Interviewer: The target is a response regulator receiver domain-containing protein from Burkholderiaceae: MLSVLMVEDEKGTAASWQAMCEMRGYATFSAANGKAALGILLANEVDVVVADRKMPDMSGCDLCYSLRNDRRLAEVVFILVSDDPSPPAFLYCDAILHKPLAASMLISEIDRIVAERDVNGRRKAARVAGLRY

The starting nanobody, numbered sequentially rather than by an antibody scheme, is: QVQLVESGGGLVQAGGSLRLSCAASGRTSGIEVYGWFRQAPGKERDIVAAIYVSDGSTYYADSVKGRFTISRDNAKNTVYLQMNSLKPEDTAVYYCNALERLGSTNNYRISWGQGTQVTVSS

Predicted complex (target, then binder):
């Protein structure tokens, strides 16, 4: 079962994103800011982060940068949610989804990225173990 | 779906040159930006260079300006990083990425390669 962390300071919005993922069968966590998000990431197995680009203190981009530079967290899927039509200057995340966040778009991007990683992981393991795939 | 494969890494003496390649395959028509990033052991992953598909404009980190050149071969869907006057501090794993706009929306996908090692000996 995948676990998804929502990072969003507006509680109604965070609950909406959680509901989208829970209806797909994913477990969810939420954090109101980047510091709380890092605490959850270090204490739990989180597969996907969905974070608002604009947050006080630590932006979604800064959070993503922090994950990519921590060996324990570097492989976590990161989806940025933005109301800015321009992409950020530094592209460390796996996808950028525009507000308002559509459930179909969020779930399809999570499923796509995870499926790509499963196939790559399965292919690599099969080569090492000599298993057929 | 976009897949990226880096090549051209290796061991080179200080002052030498290498050319990295990033071959893009799959549905590449929506790609708007290619980038090169690097990460040395114990250091943060940082942008090195980027190229915008629409007008060919480029970005370079200050540490590589004048030594590195990013370019693109439109016919081959391949992006290059020409690295000249290499220094030991350029030693890192180099990653290619691509920013793809999804249709006519403001939704984007980012694809990453697996990385290629560059080692610069003194």
């Amino acid at each position: 079962m995948l676990s998804v962390l929502m990072v969003e300071d507006e509680k109604g919005t965070a609950a909406s994103w959680q509901a989208m993922c829970e209806m797909r069968g994913y477990a969810t966590f939420s954090a109101a800011n980047g510091k709380a998000a890092l605490g959850i990431l270090l204490a739990n197995e989180v597969d996907v982060v969905v974070a608002d680009r604009k947050m006080p203190d630590m932006s979604g981009c800064d959070l993503c940068y922090s994950l990519r530079n921590d060996r324990r967290l570097a492989e976590v899927v990161f989806i940025l949610v933005s109301d800015d039509p321009s992409p950020p200057a530094f592209l460390y995340c796996d996808a950028i989804l525009h507000k308002p966040l559509a459930a179909s778009m969020l779930i399809s991007e999570i499923d796509r990225i995870v499926a790509e990683r499963d196939v790559n992981g399965r292919r690599k393991a099969a080569r090492v173990a000599g298993l057929r795939y | 779906q976009v897949q990226l494969v880096e090549s051209g890494g290796g061991l080179v003496q200080a002052g030498g040159s290498l050319r990295l390649s990033c071959a893009a395959s799959g549905r590449t028509s929506g790609i708007e930006v290619y980038g090169w990033f690097r990460q040395a052991p114990g250091k943060e992953r940082d942008i090195v260079a980027a190229i915008y598909v629409s007008d060919g404009s480029t970005y370079y980190a200050d540490s590589v300006k004048g030594r590195f050149t990013i370019s693109r071969d439109n016919a081959k869907n391949t992006v290059y990083l020409q690295m000249n006057s290499l220094k030991p501090e350029d030693t890192a794993v180099y990653y290619c990425n691509a920013l793809e706009r999804l249709g006519s929306t403001n939704n984007y996908r980012i694809s990453w390669g697996q990385g290629t090692q560059v080692t610069v000996s003194s």

How does it sit?

Designer: Its CDR3 runs along a target strand, with Tyr108 and Ile110 pairing backbones with the target's Ile96 and Asp94. Framework residues meet the target's Phe90 and Tyr92 loop and the helix bearing Tyr65 and Asn69. All structures and binding changes here are computed predictions, not measurements.

Interviewer: Take Leu102 to Ser with Asn107 to Val, in CDR3. Leu102 grazes the target's Met105 and Glu109; Asn107 touches its Leu97 and hydrogen-bonds to its His98 backbone.

Designer: Computed binding goes down. Ser102 has no stable contact, and Val107 gains packing but loses the hydrogen bond. Either could be responsible.

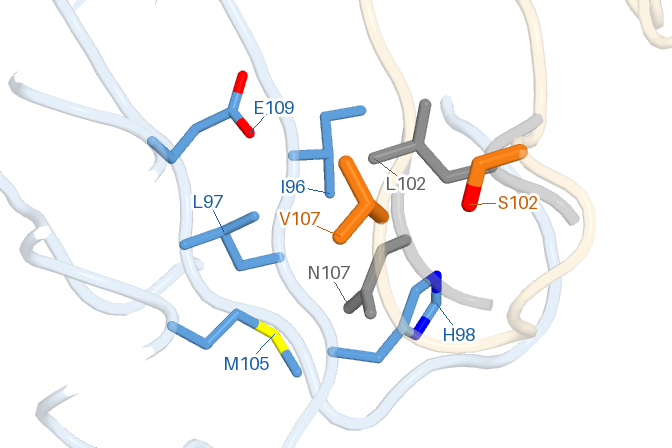
Leu102 to Ser and Asn107 to Val near the target's Leu97, His98 and Met105, with old side chains gray, new ones orange and target residues blue. These views use one predicted model apiece and draw its polar contacts as dashes; the discussion ignores those that don't recur across predictions.

Interviewer: What about Ile110 to Arg? The isoleucine lies against the target's Leu91 and Cys93 through Ile96.

Designer: That is predicted to be deleterious. Arginine hydrogen-bonds to the target's backbone but packs less, and the pose shifts. This patch probably prefers a hydrophobic group.

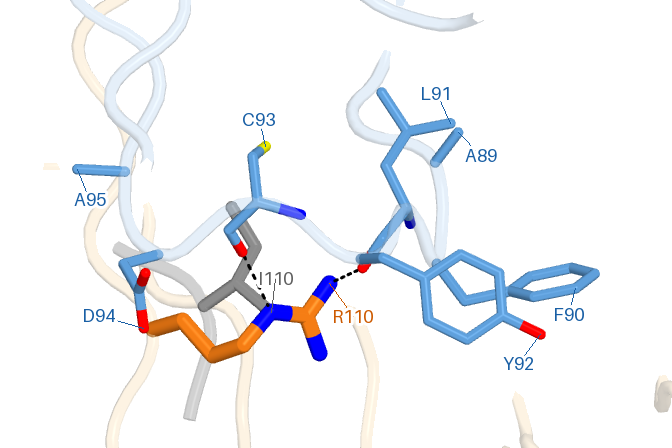
Ile110 to Arg beside the target's Leu91, Cys93 and Asp94.

Interviewer: And Leu99 to Met? This CDR3 leucine contacts the target's Pro87 and Leu91.

Designer: Computed binding rises sharply, and this becomes the parent sequence. Methionine meets the target's Ala89 and the nanobody resettles, bringing Val33 onto that alanine, Phe37 onto the target's Leu91 and Asp46 into a hydrogen bond with its Tyr92. The flexible, unbranched chain may permit a closer fit.

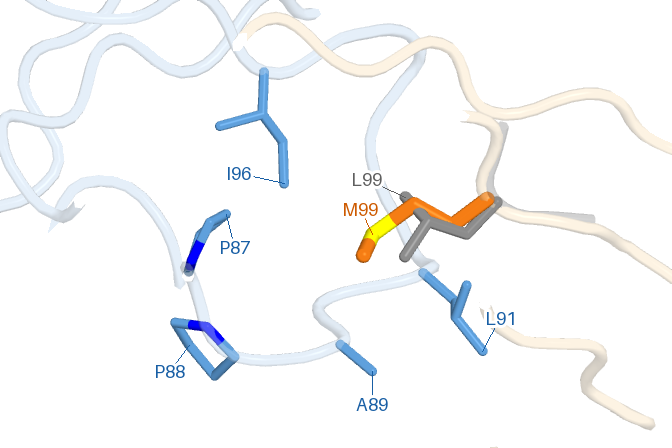
Leu99 to Met near the target's Pro87, Ala89 and Leu91.

Interviewer: How does Leu102 to Ile fare, where leucine only brushes the target's Met105 and Glu109?

Designer: It is predicted to be beneficial and joins the parent sequence. Isoleucine rests on both residues, so its branching seems to suit that helix surface.

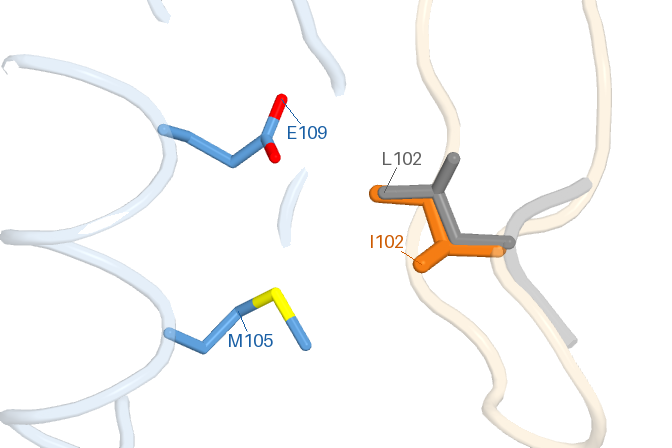
Leu102 to Ile with the target's Met105 and Glu109.

Interviewer: Gly30 to Ser changes a CDR1 residue with no lasting target contact.

Designer: The substitution is predicted to diminish binding greatly. Serine makes no contact either, but the pose moves, and Val33 and Phe37 leave the target's Leu91. Perhaps the loop needs glycine's backbone freedom.

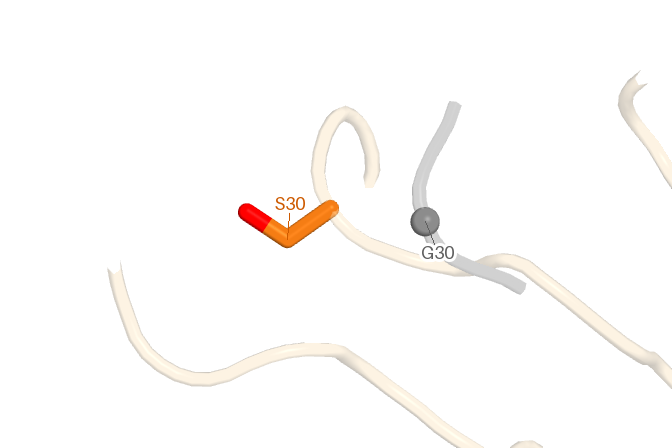
Gly30 to Ser, with no target residue close enough to draw.

Interviewer: Consider Ala50 to Met in CDR2 with Glu100 to Leu in CDR3. Ala50 skims the target's Leu91; Glu100 has no steady partner.

Designer: The pair is predicted to boost binding, and both are carried forward. Met50 reaches the target's Ala89 and Leu91, while Leu100 stays unengaged. Added hydrophobic packing is plausible, though neither substitution is isolated.

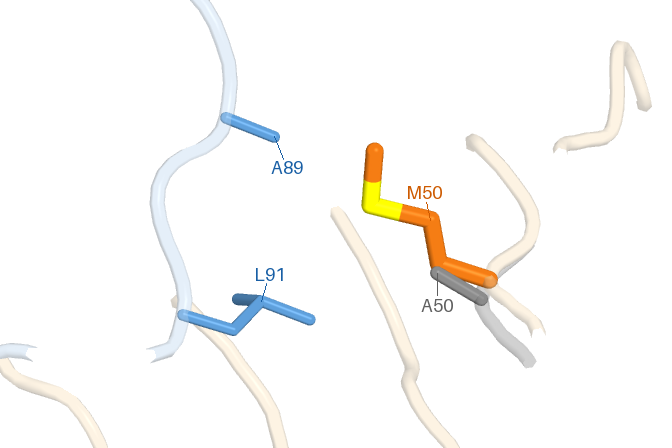
Ala50 to Met beside the target's Ala89 and Leu91.

Interviewer: What of Asn97 to Leu? This CDR3 asparagine touches the target's Leu91 and hydrogen-bonds to its backbone.

Designer: Computed binding falls steeply. Leucine keeps the packing but cannot make that bond, probably leaving a backbone group without a partner.

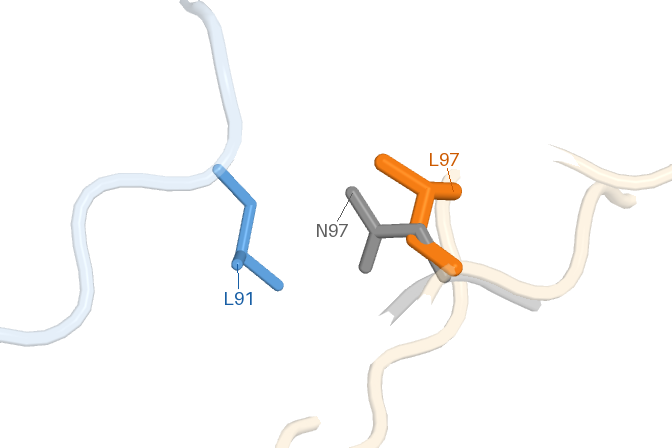
Asn97 to Leu beside the target's Leu91.

Interviewer: Now Asn106 to Ser with Tyr108 to Trp. Asn106 contacts the target's Pro85 and His98; Tyr108 rests on its Pro87 and hydrogen-bonds to its Pro85 backbone.

Designer: Together they are predicted to be deleterious. Trp108 keeps the strand pairing and packs on the target's Pro87 and Ile96, but both positions let go of its Pro85, which may explain the decline.

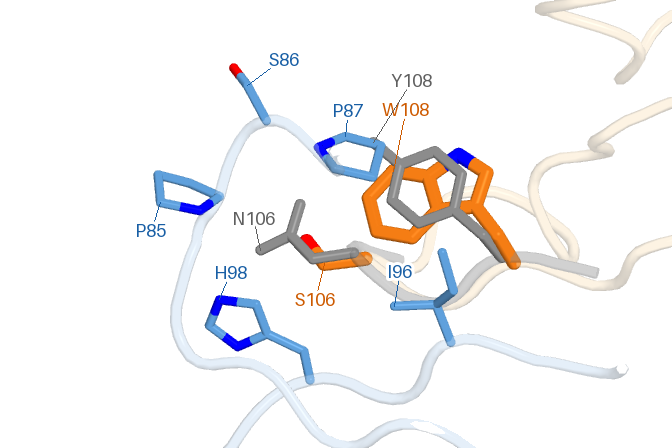
Asn106 to Ser and Tyr108 to Trp near the target's Pro85, Pro87 and His98.

Interviewer: And Tyr108 to Trp alone, replacing that same link to the target's Pro85?

Designer: Computed binding drops a long way. The hydrogen bond again disappears, suggesting that a larger ring cannot replace tyrosine's hydroxyl. Ser106 apparently softens the loss in the double mutant, though the contacts don't show how.

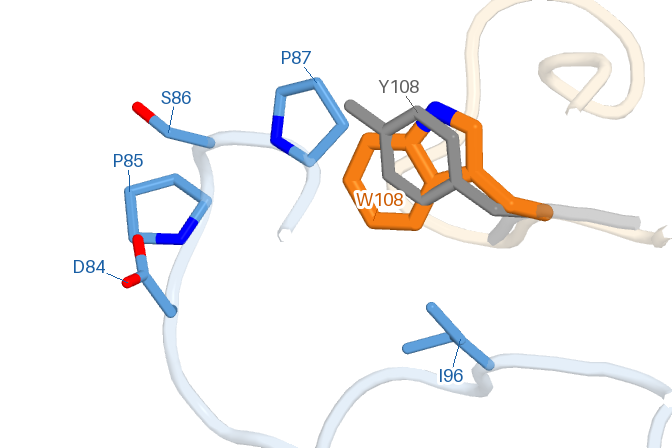
Tyr108 to Trp with the target's Pro85, Pro87 and Ile96.

Interviewer: What about Asn107 to Ile? Asparagine now touches the target's Leu97 and Met105, besides bonding to its His98 backbone.

Designer: This is predicted to diminish binding. Isoleucine retains the packing but, like valine, loses the bond. The nanobody's Asn106 picks up hydrogen bonds, apparently without compensating.

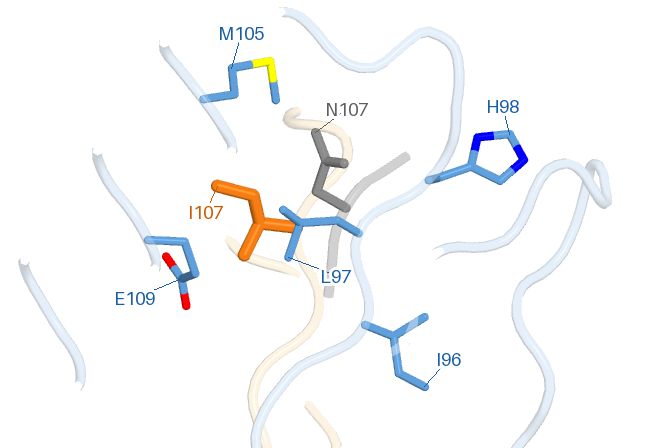
Asn107 to Ile near the target's Leu97, His98 and Met105.

Interviewer: Suppose we revert Met50 to Ala and Met99 to Leu. Both methionines touch the target's Ala89, and Met50 also its Leu91.

Designer: That mutant is predicted to be strongly deleterious. Ala50 loses contact, Leu99 returns to the target's Pro87 and Leu91, and Val33 leaves its Ala89. The cluster around that alanine appears important.

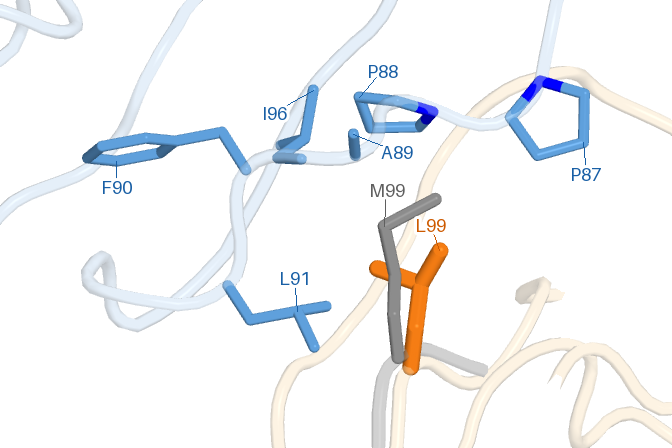
Met99 to Leu near the target's Pro87, Ala89 and Leu91.

Interviewer: How about Gly35 to Ser in CDR1, where glycine is just within reach of the target's Leu91?

Designer: Computed binding goes far down. Serine adds no firm contact, and Val33 loses the target's Ala89 and Leu91. Even a small side chain may crowd this spot.

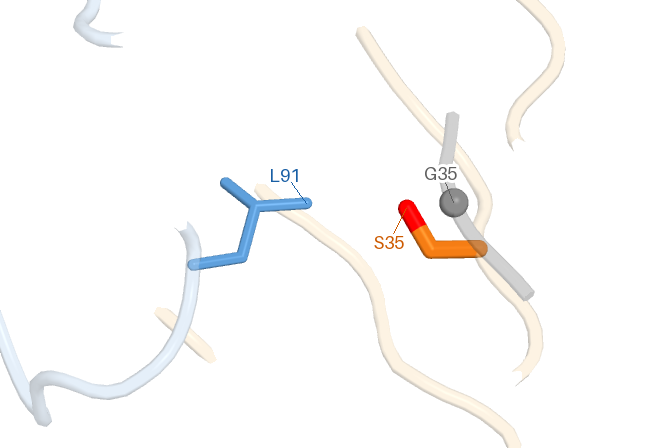
Gly35 to Ser beside the target's Leu91.

Interviewer: Arg109 to Glu reverses a CDR3 charge. The arginine forms a salt bridge with the target's Glu109 and lies near its Arg112.

Designer: It is predicted to be neutral, so the parent sequence stands. Glutamate bridges to the target's Arg112 instead and sits near its Glu109. Either charge meets one attraction and one repulsion, which presumably evens out.

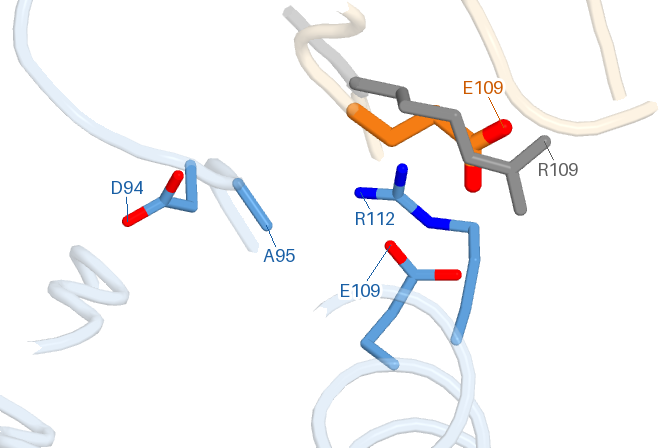
Arg109 to Glu with the target's Glu109 and Arg112.

Interviewer: Take Gly35 to Asp with Tyr108 to Arg: the glycine near the target's Leu91, and the tyrosine engaging its Pro85 and Pro87.

Designer: Computed binding declines heavily. Arg108 keeps the hydrogen bonds but loses the target's Pro87. Asp35 hardly touches the target, and Val33 leaves its Ala89, as with Ser35. Crowding and lost ring packing could both contribute.

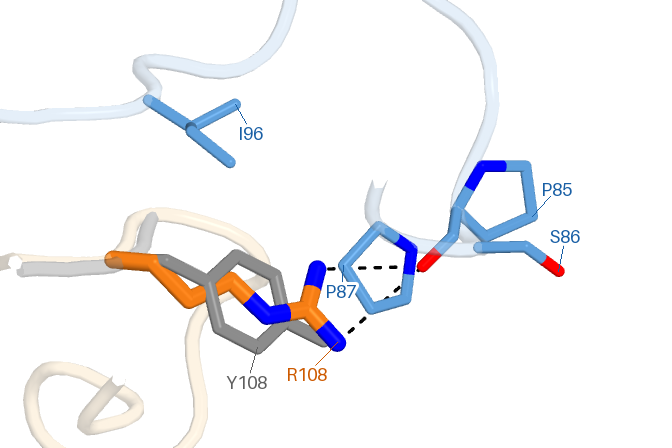
Tyr108 to Arg near the target's Pro85, Pro87 and Ile96.

Interviewer: And Asn107 to Tyr, replacing the amide that bonds to the target's His98 backbone?

Designer: It is predicted to diminish binding severely. The ring contacts the target's Leu97, His98 and Met105, but that bond is gone, as with valine and isoleucine. Its bulk may add to the cost.

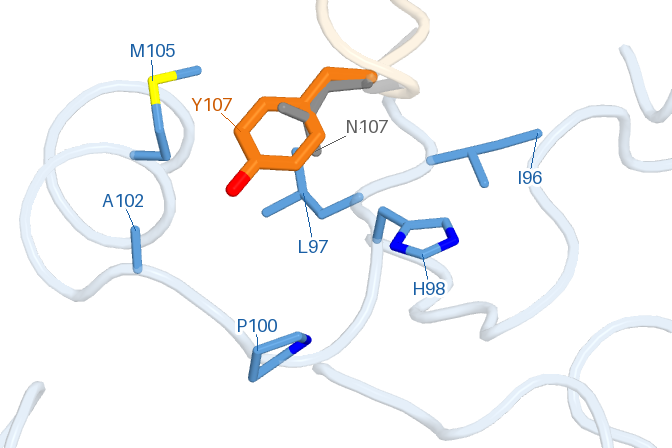
Asn107 to Tyr with the target's Leu97, His98 and Met105.

Interviewer: What of Tyr52 to Arg in CDR2 with Arg101 to Tyr in CDR3? Tyr52 rests on the target's Ala89; Arg101 grazes its Pro85 and Ser86.

Designer: Computed binding goes down. Arg52 only skims the target's loop, and Tyr101 has no stable contact. Losing the ring's packing may matter, but the two effects cannot be separated.

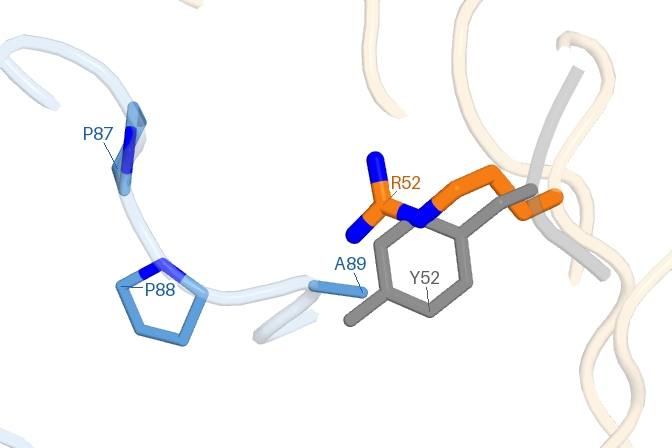
Tyr52 to Arg near the target's Pro87, Pro88 and Ala89.

Interviewer: Which design comes out best?

Designer: The one combining Ala50 to Met, Leu99 to Met, Glu100 to Leu and Leu102 to Ile. It has a confidently modelled interface and is predicted to bind far better than the start: QVQLVESGGGLVQAGGSLRLSCAASGRTSGIEVYGWFRQAPGKERDIVAMIYVSDGSTYYADSVKGRFTISRDNAKNTVYLQMNSLKPEDTAVYYCNAMLRIGSTNNYRISWGQGTQVTVSS

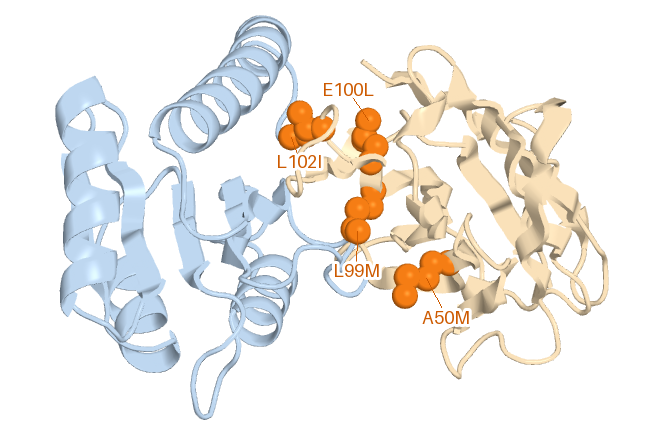
The final complex, with the target pale blue, the nanobody pale orange and side chains differing from the start as orange spheres.

Interviewer: What does this target want from a binder?

Designer: The predictions favor hydrophobic packing around the target's Ala89 and Leu91, supplied by the nanobody's Val33, Phe37, Met50, Tyr52 and Met99, with Asp46 and Ile47 holding the target's Tyr92. They favor CDR3 pairing with the target's Asp94 and Ile96, and isoleucine at nanobody positions 102 and 110. The nanobody's Asn97, Asn107 and Tyr108 supply hydrogen bonds to the target's backbone, while its position 109 accepts either charge. They disfavor trading those bonds for bulk, putting arginine at nanobody position 110, or adding side chains at its Gly30 and Gly35.